# Mutating a nanobody against a Geobacter HIRAN domain protein

The nanobody covers a surface of the Geobacter HIRAN domain protein that has two parts: a helical stretch mixing polar and hydrophobic side chains, and a largely nonpolar loop that also carries an arginine. All structures and outcomes here come from a structural model, so they are plausible predictions that no experiment has checked.

Target sequence: MIGRRDFFKVLGLAALIPAAPLKPASAGRRIDLLEVHIAGFQYHEGMSAGVFSMLKRGGELCLRREPDNPYDPFAIAMETQAGNKLGYLPRRINGIPAAILDQGVTTRAEIVEIDALAPPWERVLVRVWQEV

Starting nanobody: QVQLVESGGGLVQPGGSLRLSCAASGSISSLNEVGWYRQAPGEQRESVASMLPEDIPVYADSVKGRFTISRDNAKNTVALQMNSLKPEDTAVYYCHALNYGSRKPYEYWGQGTQVTVSS

Folding the sequences together gives this model.
């Protein structure tokens, strides 16, 4: 069916889509979109010791559209599996990921690096990716 | 505006101790994070120790067990006790503070104080 990641380039997605090997229909293919620090981390629940201590490299985060956000209609919140809000995808780059999410495409995020000594806006690095 | 002034640097032999102090022109308790960075010649500035919200100290791996950060709200200072100093601790040490702000954060830096560990 999808040979497959190339159709995202046709849709105007800002995805780095490698030449995918041909494969059977599978949910195992991954296309990395972005690698970014969580924006606004200092204003959300990750600043509490309890929530921060649960964040791990490789931990999956949920992406939640906030179309009603008064500052940014393309806002995408990042939350733990337990529902703790950690912050947002940076506004500067969220337009295409927001469109992807609004089209119902499965889009996931995982923690790549945590640096407690970094300022909050550089404390948690996340990779956002699509699954075919 | 917050101004940060470091003191306590100097020359010390390996194995010795120094205590750095950072005085703030505003209340240190109103700053969300306070801490210390250092920069050795030819290297990038690196975080050494920080006091996070809830007075939680965090240290670089290279200094854990040797350095202790503390905050004294009555004296409006943050201190770095440096024990068991090594030549690789030689650097300019900078006091650093963050105010997260309501819309954007503000960073404050001291001028730095030299620490030299040499026999």
């Amino acid at each position: 069916m999808i040979g497959r990641r190339d159709f995202f380039k046709v849709l105007g997605l800002a995805a780095l889509i490698p030449a995918a090997p041909l494969k059977p229909a599978s949910a195992g293919r991954r296309i990395d979109l972005l690698e970014v620090h969580i924006a606004g981390f200092q204003y959300h629940e990750g600043m509490s010791a309890g929530v921060f201590s649960m964040l791990k490299r490789g931990g999956e985060l949920c992406l939640r559209r906030e179309p009603d956000n008064p500052y940014d209609p393309f806002a995408i919140a990042m939350e733990t599996q337990a529902g703790n809000k950690l912050g947002y995808l940076p506004r500067r780059i969220n337009g295409i990921p927001a469109a992807i999410l609004d089209q119902g495409v499965t889009t996931r995020a995982e923690i790549v690096e945590i640096d407690a000594l970094a300022p909050p806006w550089e404390r948690v690095l996340v990779r956002v990716w699509q699954e075919v | 505006q917050v101004q940060l002034v470091e003191s306590g640097g100097g020359l010390v032999q390996p194995g010795g101790s120094l205590r750095l102090s950072c005085a703030a022109s505003g209340s240190i308790s109103s700053l969300n994070e306070v801490g210390w960075y250092r920069q050795a010649p030819g290297e990038q500035r690196e975080s050494v120790a920080s006091m996070l919200p809830e007075d939680i100290p965090v240290y670089a791996d290279s200094v854990k067990g040797r350095f202790t950060i503390s905050r004294d709200n009555a004296k409006n200072t943050v201190a770095l006790q440096m024990n068991s100093l090594k030549p690789e601790d030689t650097a300019v040490y900078y006091c650093h503070a963050l105010n997260y702000g309501s819309r954007k954060p503000y960073e404050y830096w001291g001028q730095g104080t030299q620490v030299t560990v040499s026999s």

Residues are numbered sequentially along each chain, without an antibody numbering scheme. At the start, binder Pro53 and Tyr100, in the binding loops CDR2 and CDR3, meet the helical stretch around target Met47. On the loop, binder Ser47 and Val58 rest against target Leu117, while binder Leu98, Pro105 and Glu107 gather at target Trp121. Binder Glu33, in CDR1, forms a salt bridge with target Arg123. Below, residues belong to the binder unless marked as the target's.

## 1. Ile56Tyr + Tyr100Leu + Arg103Phe + Lys104Glu

This variant is predicted to bind more tightly than the start and becomes the best design so far. In CDR2, Ile56 only grazes target Ala49, whereas tyrosine lies against target Ala49, Phe52 and Ser53. Nearby, Leu52 gains contact with target Phe52, and Glu54 with target Ser48 and Ala49.

In CDR3, Leu100 keeps target Gln42 but gives up target Met47 and Pro120, and the backbone hydrogen bonds from positions 100 and 101 to target Tyr43 disappear. Positions 103 and 104 remain marginal. The broad aromatic ring in CDR2 may outweigh these losses, though no mutation is isolated.

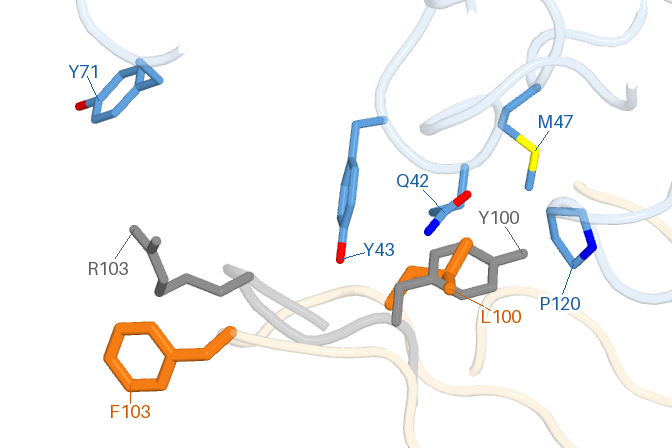
Tyr100Leu and Arg103Phe, with old side chains in gray, new ones in orange, and target Gln42, Tyr43, Met47, Tyr71 and Pro120 in blue. Dashes in these pictures mark polar contacts in a single prediction; only those that persist from model to model count as bonds in the text.

## 2. Val34Phe + Leu100Tyr + Phe103Ile

The result is inferior by the score to variant 1. Tyr100 recovers its original contacts, including the hydrogen bond to target Tyr43, but Leu52 leaves target Phe52 and Glu54 loses its packing against target Ser48 and Ala49. Positions 34 and 103 make little or no contact. The CDR3 gains apparently fail to repay a looser CDR2.

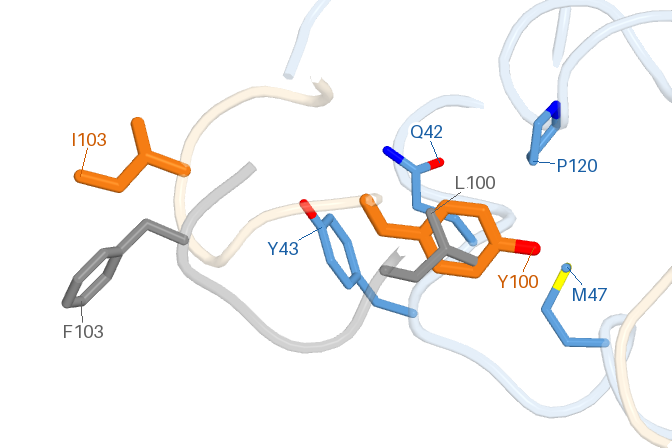
Leu100Tyr and Phe103Ile beside target Gln42, Tyr43, Met47 and Pro120.

## 3. Tyr56Ile + Phe103Arg

These two reversions are predicted to destabilize the complex greatly. Ile56 reaches target Ala49 but misses target Phe52 and Ser53, and Leu52 also loses target Phe52. Arg103 gains a backbone hydrogen bond to target Tyr43, which leaves the missing ring at 56 as the likelier cause.

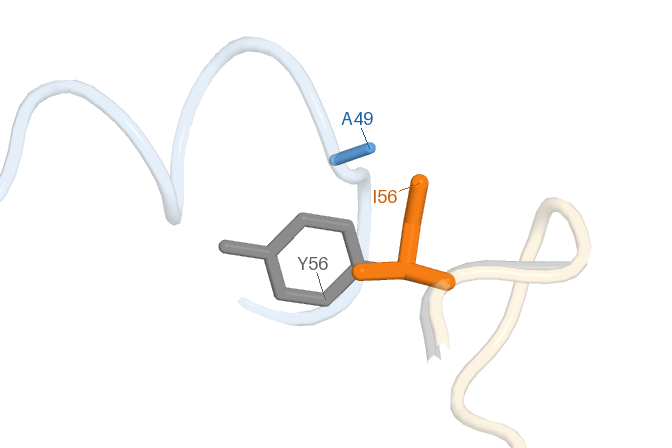
Tyr56Ile near target Ala49, with the old binder laid onto the new pose.

## 4. Glu33Ala + Val58Met + Glu104Trp + Glu107Tyr

Predicted binding is far weaker, and the model cannot place the nanobody reliably. Alanine cannot keep the Glu33 salt bridge to target Arg123, and methionine may crowd the spot where Val58 meets target Ala116 and Leu117. Either could matter, as could the two bulky additions to CDR3.

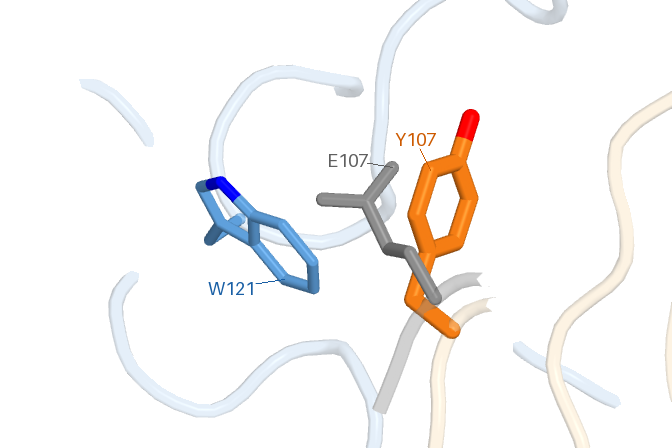
Glu107Tyr near target Trp121, overlaid on the earlier design's pose.

## 5. Pro53Met + Glu54Thr + Phe103Leu + Glu104Ala

This combination is far inferior by the score and yields no dependable structure of the complex. In variant 1, Pro53 sits against target Met47 and Glu54 hydrogen-bonds to the backbone of target Ala49. Removing the rigid proline and shortening its neighbor plausibly unseats CDR2.

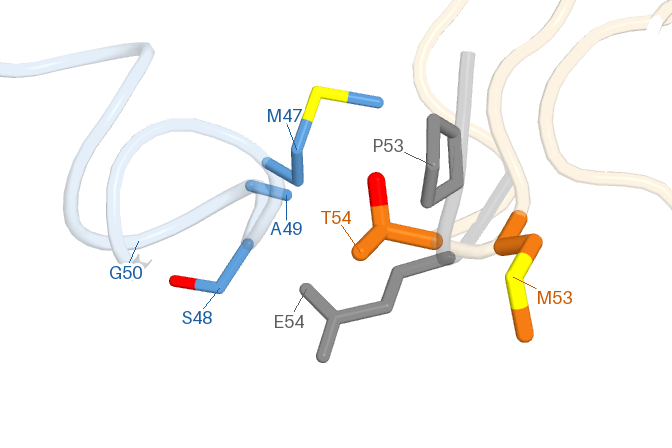
Glu54Thr and Pro53Met in the earlier design's pose, with target Met47, Ser48, Ala49 and Gly50.

## 6. Glu54Gly + Tyr56Leu + Pro57Glu + Leu100Tyr

The variant is predicted to bind much more weakly. Gly54 has no side chain to reach the helix, Leu56 only brushes target Ala49 and Phe52, and position 57 stays off the target. Tyr100 regains target Met47, Pro120 and Tyr43, which again seems too little to offset the CDR2 losses.

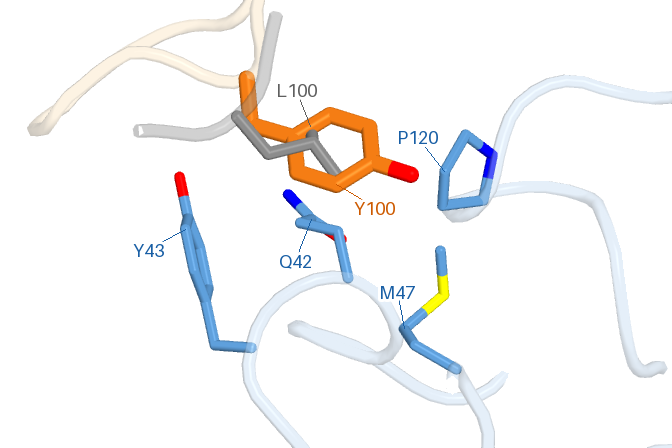
Leu100Tyr among target Gln42, Tyr43, Met47 and Pro120.

## 7. Leu31Phe + Tyr56Leu + Leu100Tyr + Phe103Arg

By the score this is about level with variant 1, which remains the best design so far. Leu56 holds only target Ala49, while Tyr100 spreads across target Gln42, Met47, Pro120 and Trp121. Positions 31 and 103 make little or no contact. The wider CDR3 packing may compensate for the lost ring. Variant 6 shares Leu56 and Tyr100 but fares much worse, suggesting that keeping Glu54 matters, although the two differ elsewhere too.

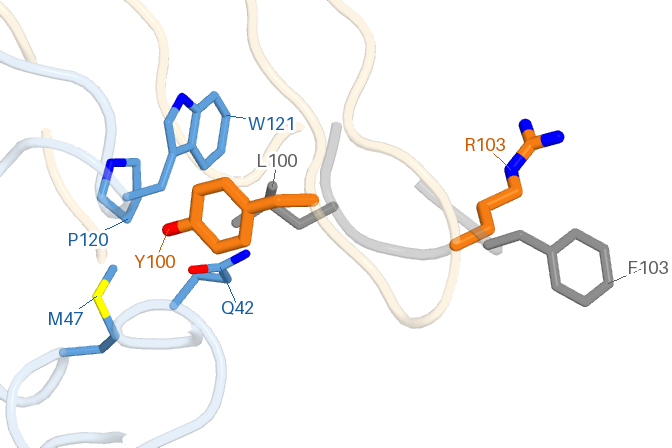
Leu100Tyr and Phe103Arg with target Gln42, Met47, Pro120 and Trp121, the old binder laid onto the new pose.

## 8. Glu33Met + Glu54Ile + Tyr56Val

A large destabilization is predicted, and the binding geometry becomes uncertain. These nonpolar side chains can supply neither the salt bridge to target Arg123 nor the hydrogen bond to target Ala49. Valine is probably also too short to span the patch that Tyr56 covers.

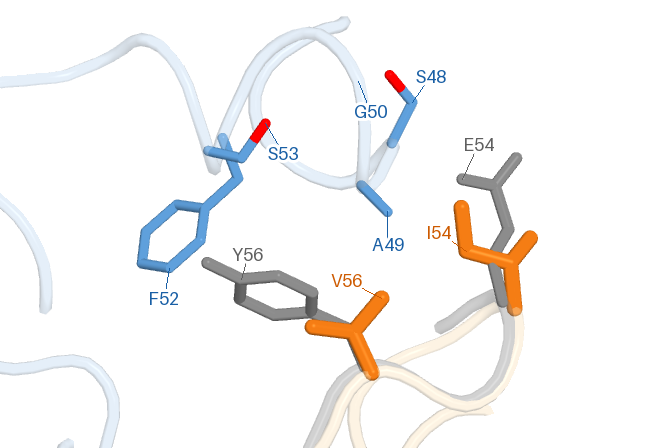
Glu54Ile and Tyr56Val in the earlier design's pose, near target Ser48, Ala49, Phe52 and Ser53.

## 9. Glu54Ser + Phe103Tyr + Glu104Asn

This set scores as far inferior, with no reliable placement on the target. Positions 103 and 104 only skim target Tyr43 in variant 1, so suspicion falls on Glu54Ser. Serine can form hydrogen bonds, but it lacks glutamate's charge and may fall short of the target Ala49 backbone.

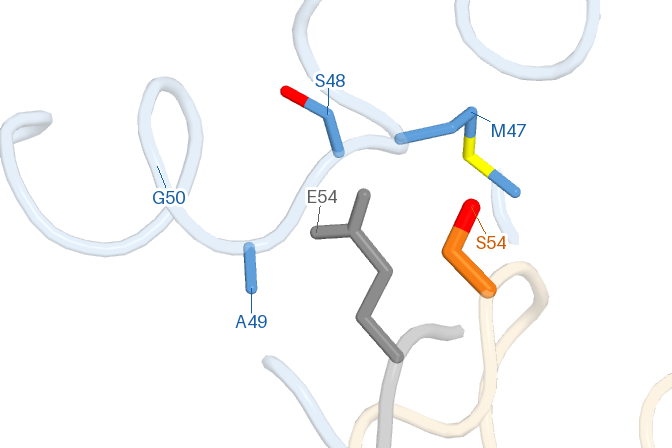
Glu54Ser with target Met47, Ser48, Ala49 and Gly50.

## 10. Glu33Phe + Tyr56Phe + Tyr59Ile + Leu98Ile

Much weaker binding is predicted, and no trustworthy arrangement emerges. Phe33 removes the charge that pairs with target Arg123. Isoleucine branches closer to the backbone than Leu98 and may fit less well against target Pro120. The four effects cannot be separated.

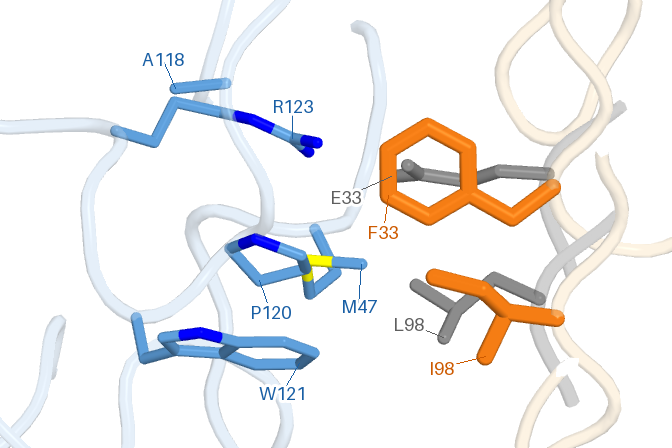
Glu33Phe and Leu98Ile in the earlier design's pose, near target Met47, Pro120, Trp121 and Arg123.

## 11. Glu54Asp + Val58Trp + Tyr59Phe + Leu98Ile

Together these are predicted to destabilize the complex severely, leaving its geometry unresolved. Aspartate shortens the reach toward target Ala49, and tryptophan may be too large for the place Val58 occupies against target Ala116 and Leu117.

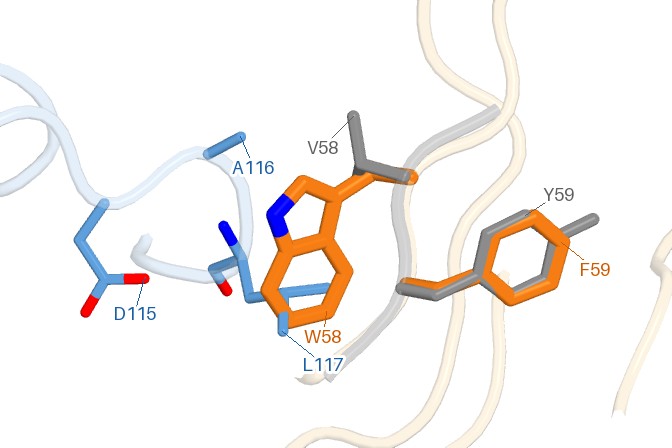
Val58Trp and Tyr59Phe in the earlier design's pose, beside target Asp115, Ala116 and Leu117.

## 12. Asn32Ser + Glu54Asp + Tyr56Ile

The variant is far inferior by the score. Asp54 and Ile56 make only glancing contact with target Ala49, Leu52 loses target Phe52, and Pro53 loses target Met47. Position 32 stays out of contact. CDR2 loosens even though aspartate keeps the negative charge, suggesting that charge alone is insufficient at 54.

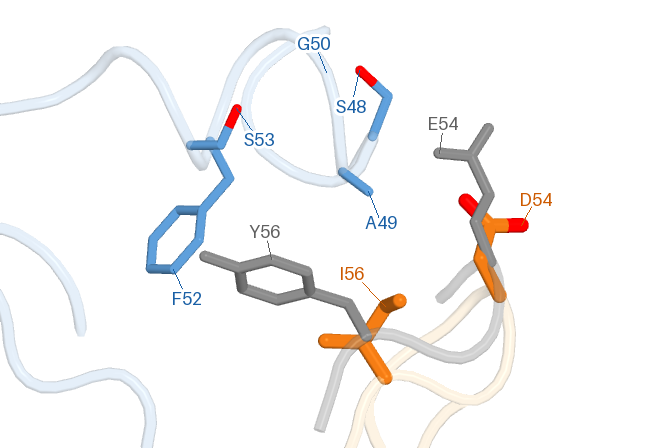
Glu54Asp and Tyr56Ile facing target Ser48, Ala49, Gly50, Phe52 and Ser53.

## 13. Leu31Met + Ser102Gly

This pair is superior by the score to variant 1 and is carried forward in the best design so far. Neither position, one in CDR1 and one in CDR3, touches the target consistently before or after mutation. The contacts do not explain the gain.

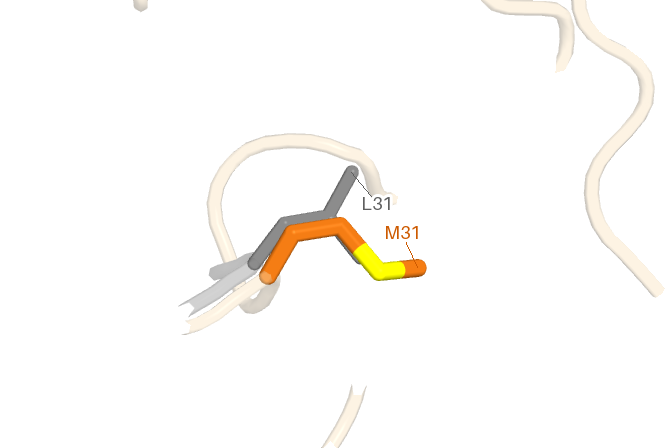
Leu31Met, with no target residue close enough to be drawn.

## 14. Val34Leu + Gly101Asn + Phe103Pro

Compared with variant 13, this nanobody is predicted to bind far more weakly, and its position on the target is uncertain. None of the replaced residues makes more than a light contact. Losing a flexible glycine and adding a restrictive proline may distort the CDR3 backbone.

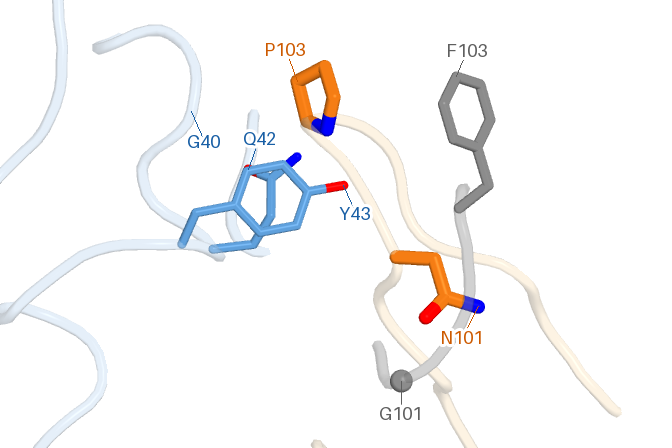
Phe103Pro and Gly101Asn in the earlier design's pose, near target Gly40, Gln42 and Tyr43.

## 15. Val34Leu + Pro57Leu + Val58Ala

These mutations are predicted to stabilize the complex, and all three enter the best design so far. Ala58 keeps valine's contacts with target Ala116 and Leu117, while positions 34 and 57 remain off the interface. Leu52 adds contact with target Arg123, perhaps because removing the proline and trimming position 58 lets CDR2 settle. Val34Leu is tolerated here, which points to the CDR3 mutations as the problem in variant 14.

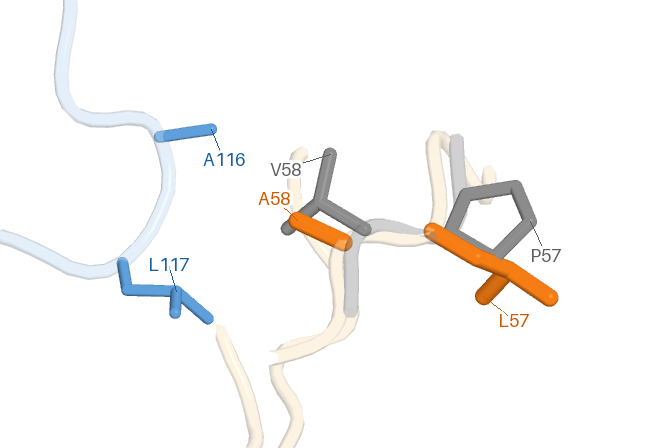
Val58Ala and Pro57Leu beside target Ala116 and Leu117.

## 16. Tyr56Phe + Glu107Thr

The pair is inferior by the score to variant 15. Phe56 still covers target Ala49, Phe52 and Ser53, so the ring appears sufficient for that packing. Thr107 loses the contact that the longer glutamate makes with target Trp121 in variant 15. That loss may explain the decline, though the missing tyrosine hydroxyl could contribute.

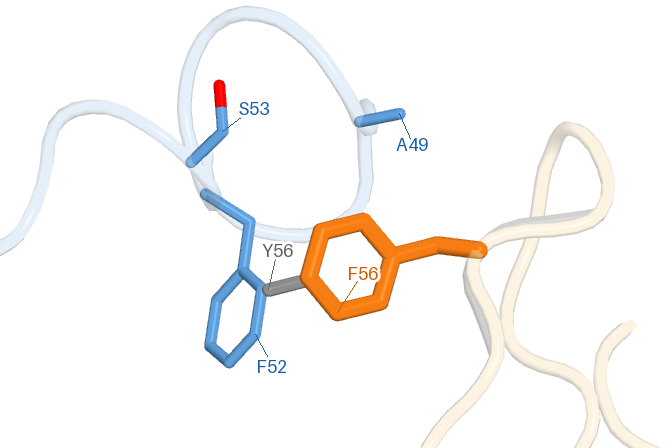
Tyr56Phe against target Ala49, Phe52 and Ser53.

## 17. Glu54Asp + Tyr56Leu + Ala58Val + Leu100Tyr

Binding is predicted to be much weaker. Asp54 keeps the hydrogen bond to target Ala49 but loses the packing there, and Leu56 retains only target Phe52. Position 58 keeps its partners, and Tyr100 gains target Tyr43, Met47, Pro120 and Trp121. As in variant 6, a well-connected Tyr100 does not appear to rescue changes at both 54 and 56.

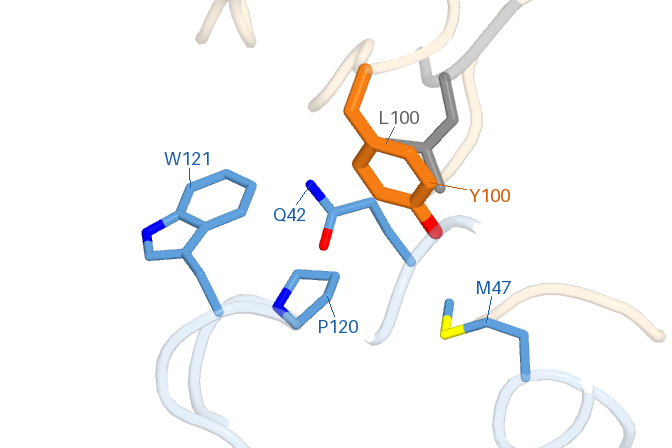
Leu100Tyr with target Gln42, Met47, Pro120 and Trp121.

## 18. Leu52Tyr + Pro105Ala

The model predicts strong destabilization and finds no convincing way to seat the binder. Leu52 lies against target Phe52 and Arg123, where tyrosine may be too bulky. Ala105 removes the proline ring that rests on target Trp121 and may also loosen CDR3. Either mutation could be responsible.

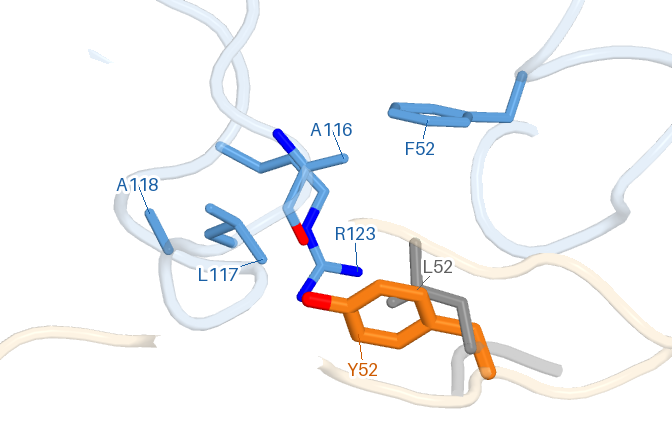
Leu52Tyr in the earlier design's pose, near target Phe52, Leu117 and Arg123.

## What the predictions favor

Variant 15 is the best design overall and is far superior by the score to the start. It carries Leu31Met + Val34Leu + Ile56Tyr + Pro57Leu + Val58Ala + Tyr100Leu + Ser102Gly + Arg103Phe + Lys104Glu, and its interface is modelled with confidence.

Final nanobody: QVQLVESGGGLVQPGGSLRLSCAASGSISSMNELGWYRQAPGEQRESVASMLPEDYLAYADSVKGRFTISRDNAKNTVALQMNSLKPEDTAVYYCHALNLGGFEPYEYWGQGTQVTVSS

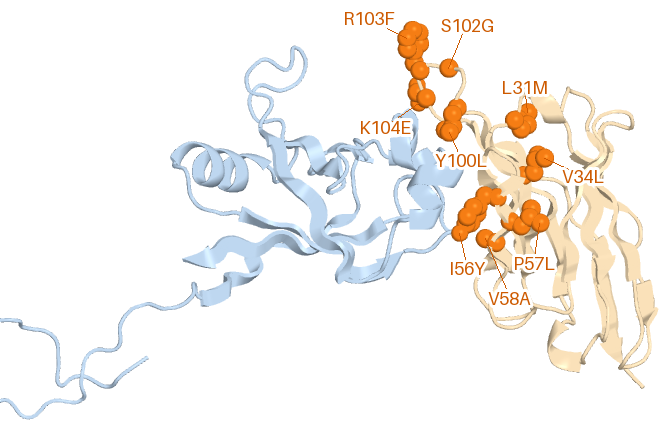
The whole final complex, with the target in pale blue, the binder in pale orange and side chains that differ from the start as orange spheres.

On the helical stretch, the predictions favor a closely fitted CDR2: leucine at 52 against target Phe52, proline at 53 against target Met47, glutamate at 54 reaching the target Ala49 backbone, and an aromatic ring at 56, preferably tyrosine, across target Ala49, Phe52 and Ser53. Leucine at 100 suffices for target Gln42; no variant that restores tyrosine there comes out ahead, despite its wider contacts.

On the target loop, they favor Glu33 opposite target Arg123, small side chains at 47 and 58 beside target Leu117, and Leu98, Pro105 and Glu107 around target Trp121.

Every variant that replaces Glu33 or Glu54 is predicted to bind far more weakly, although each carries other mutations too. With the same caution, the predictions argue against isoleucine or valine at 56, bulky side chains at 52 or 58, a stiffened backbone at 101 and 103, and extra CDR3 contact that comes at the expense of CDR2.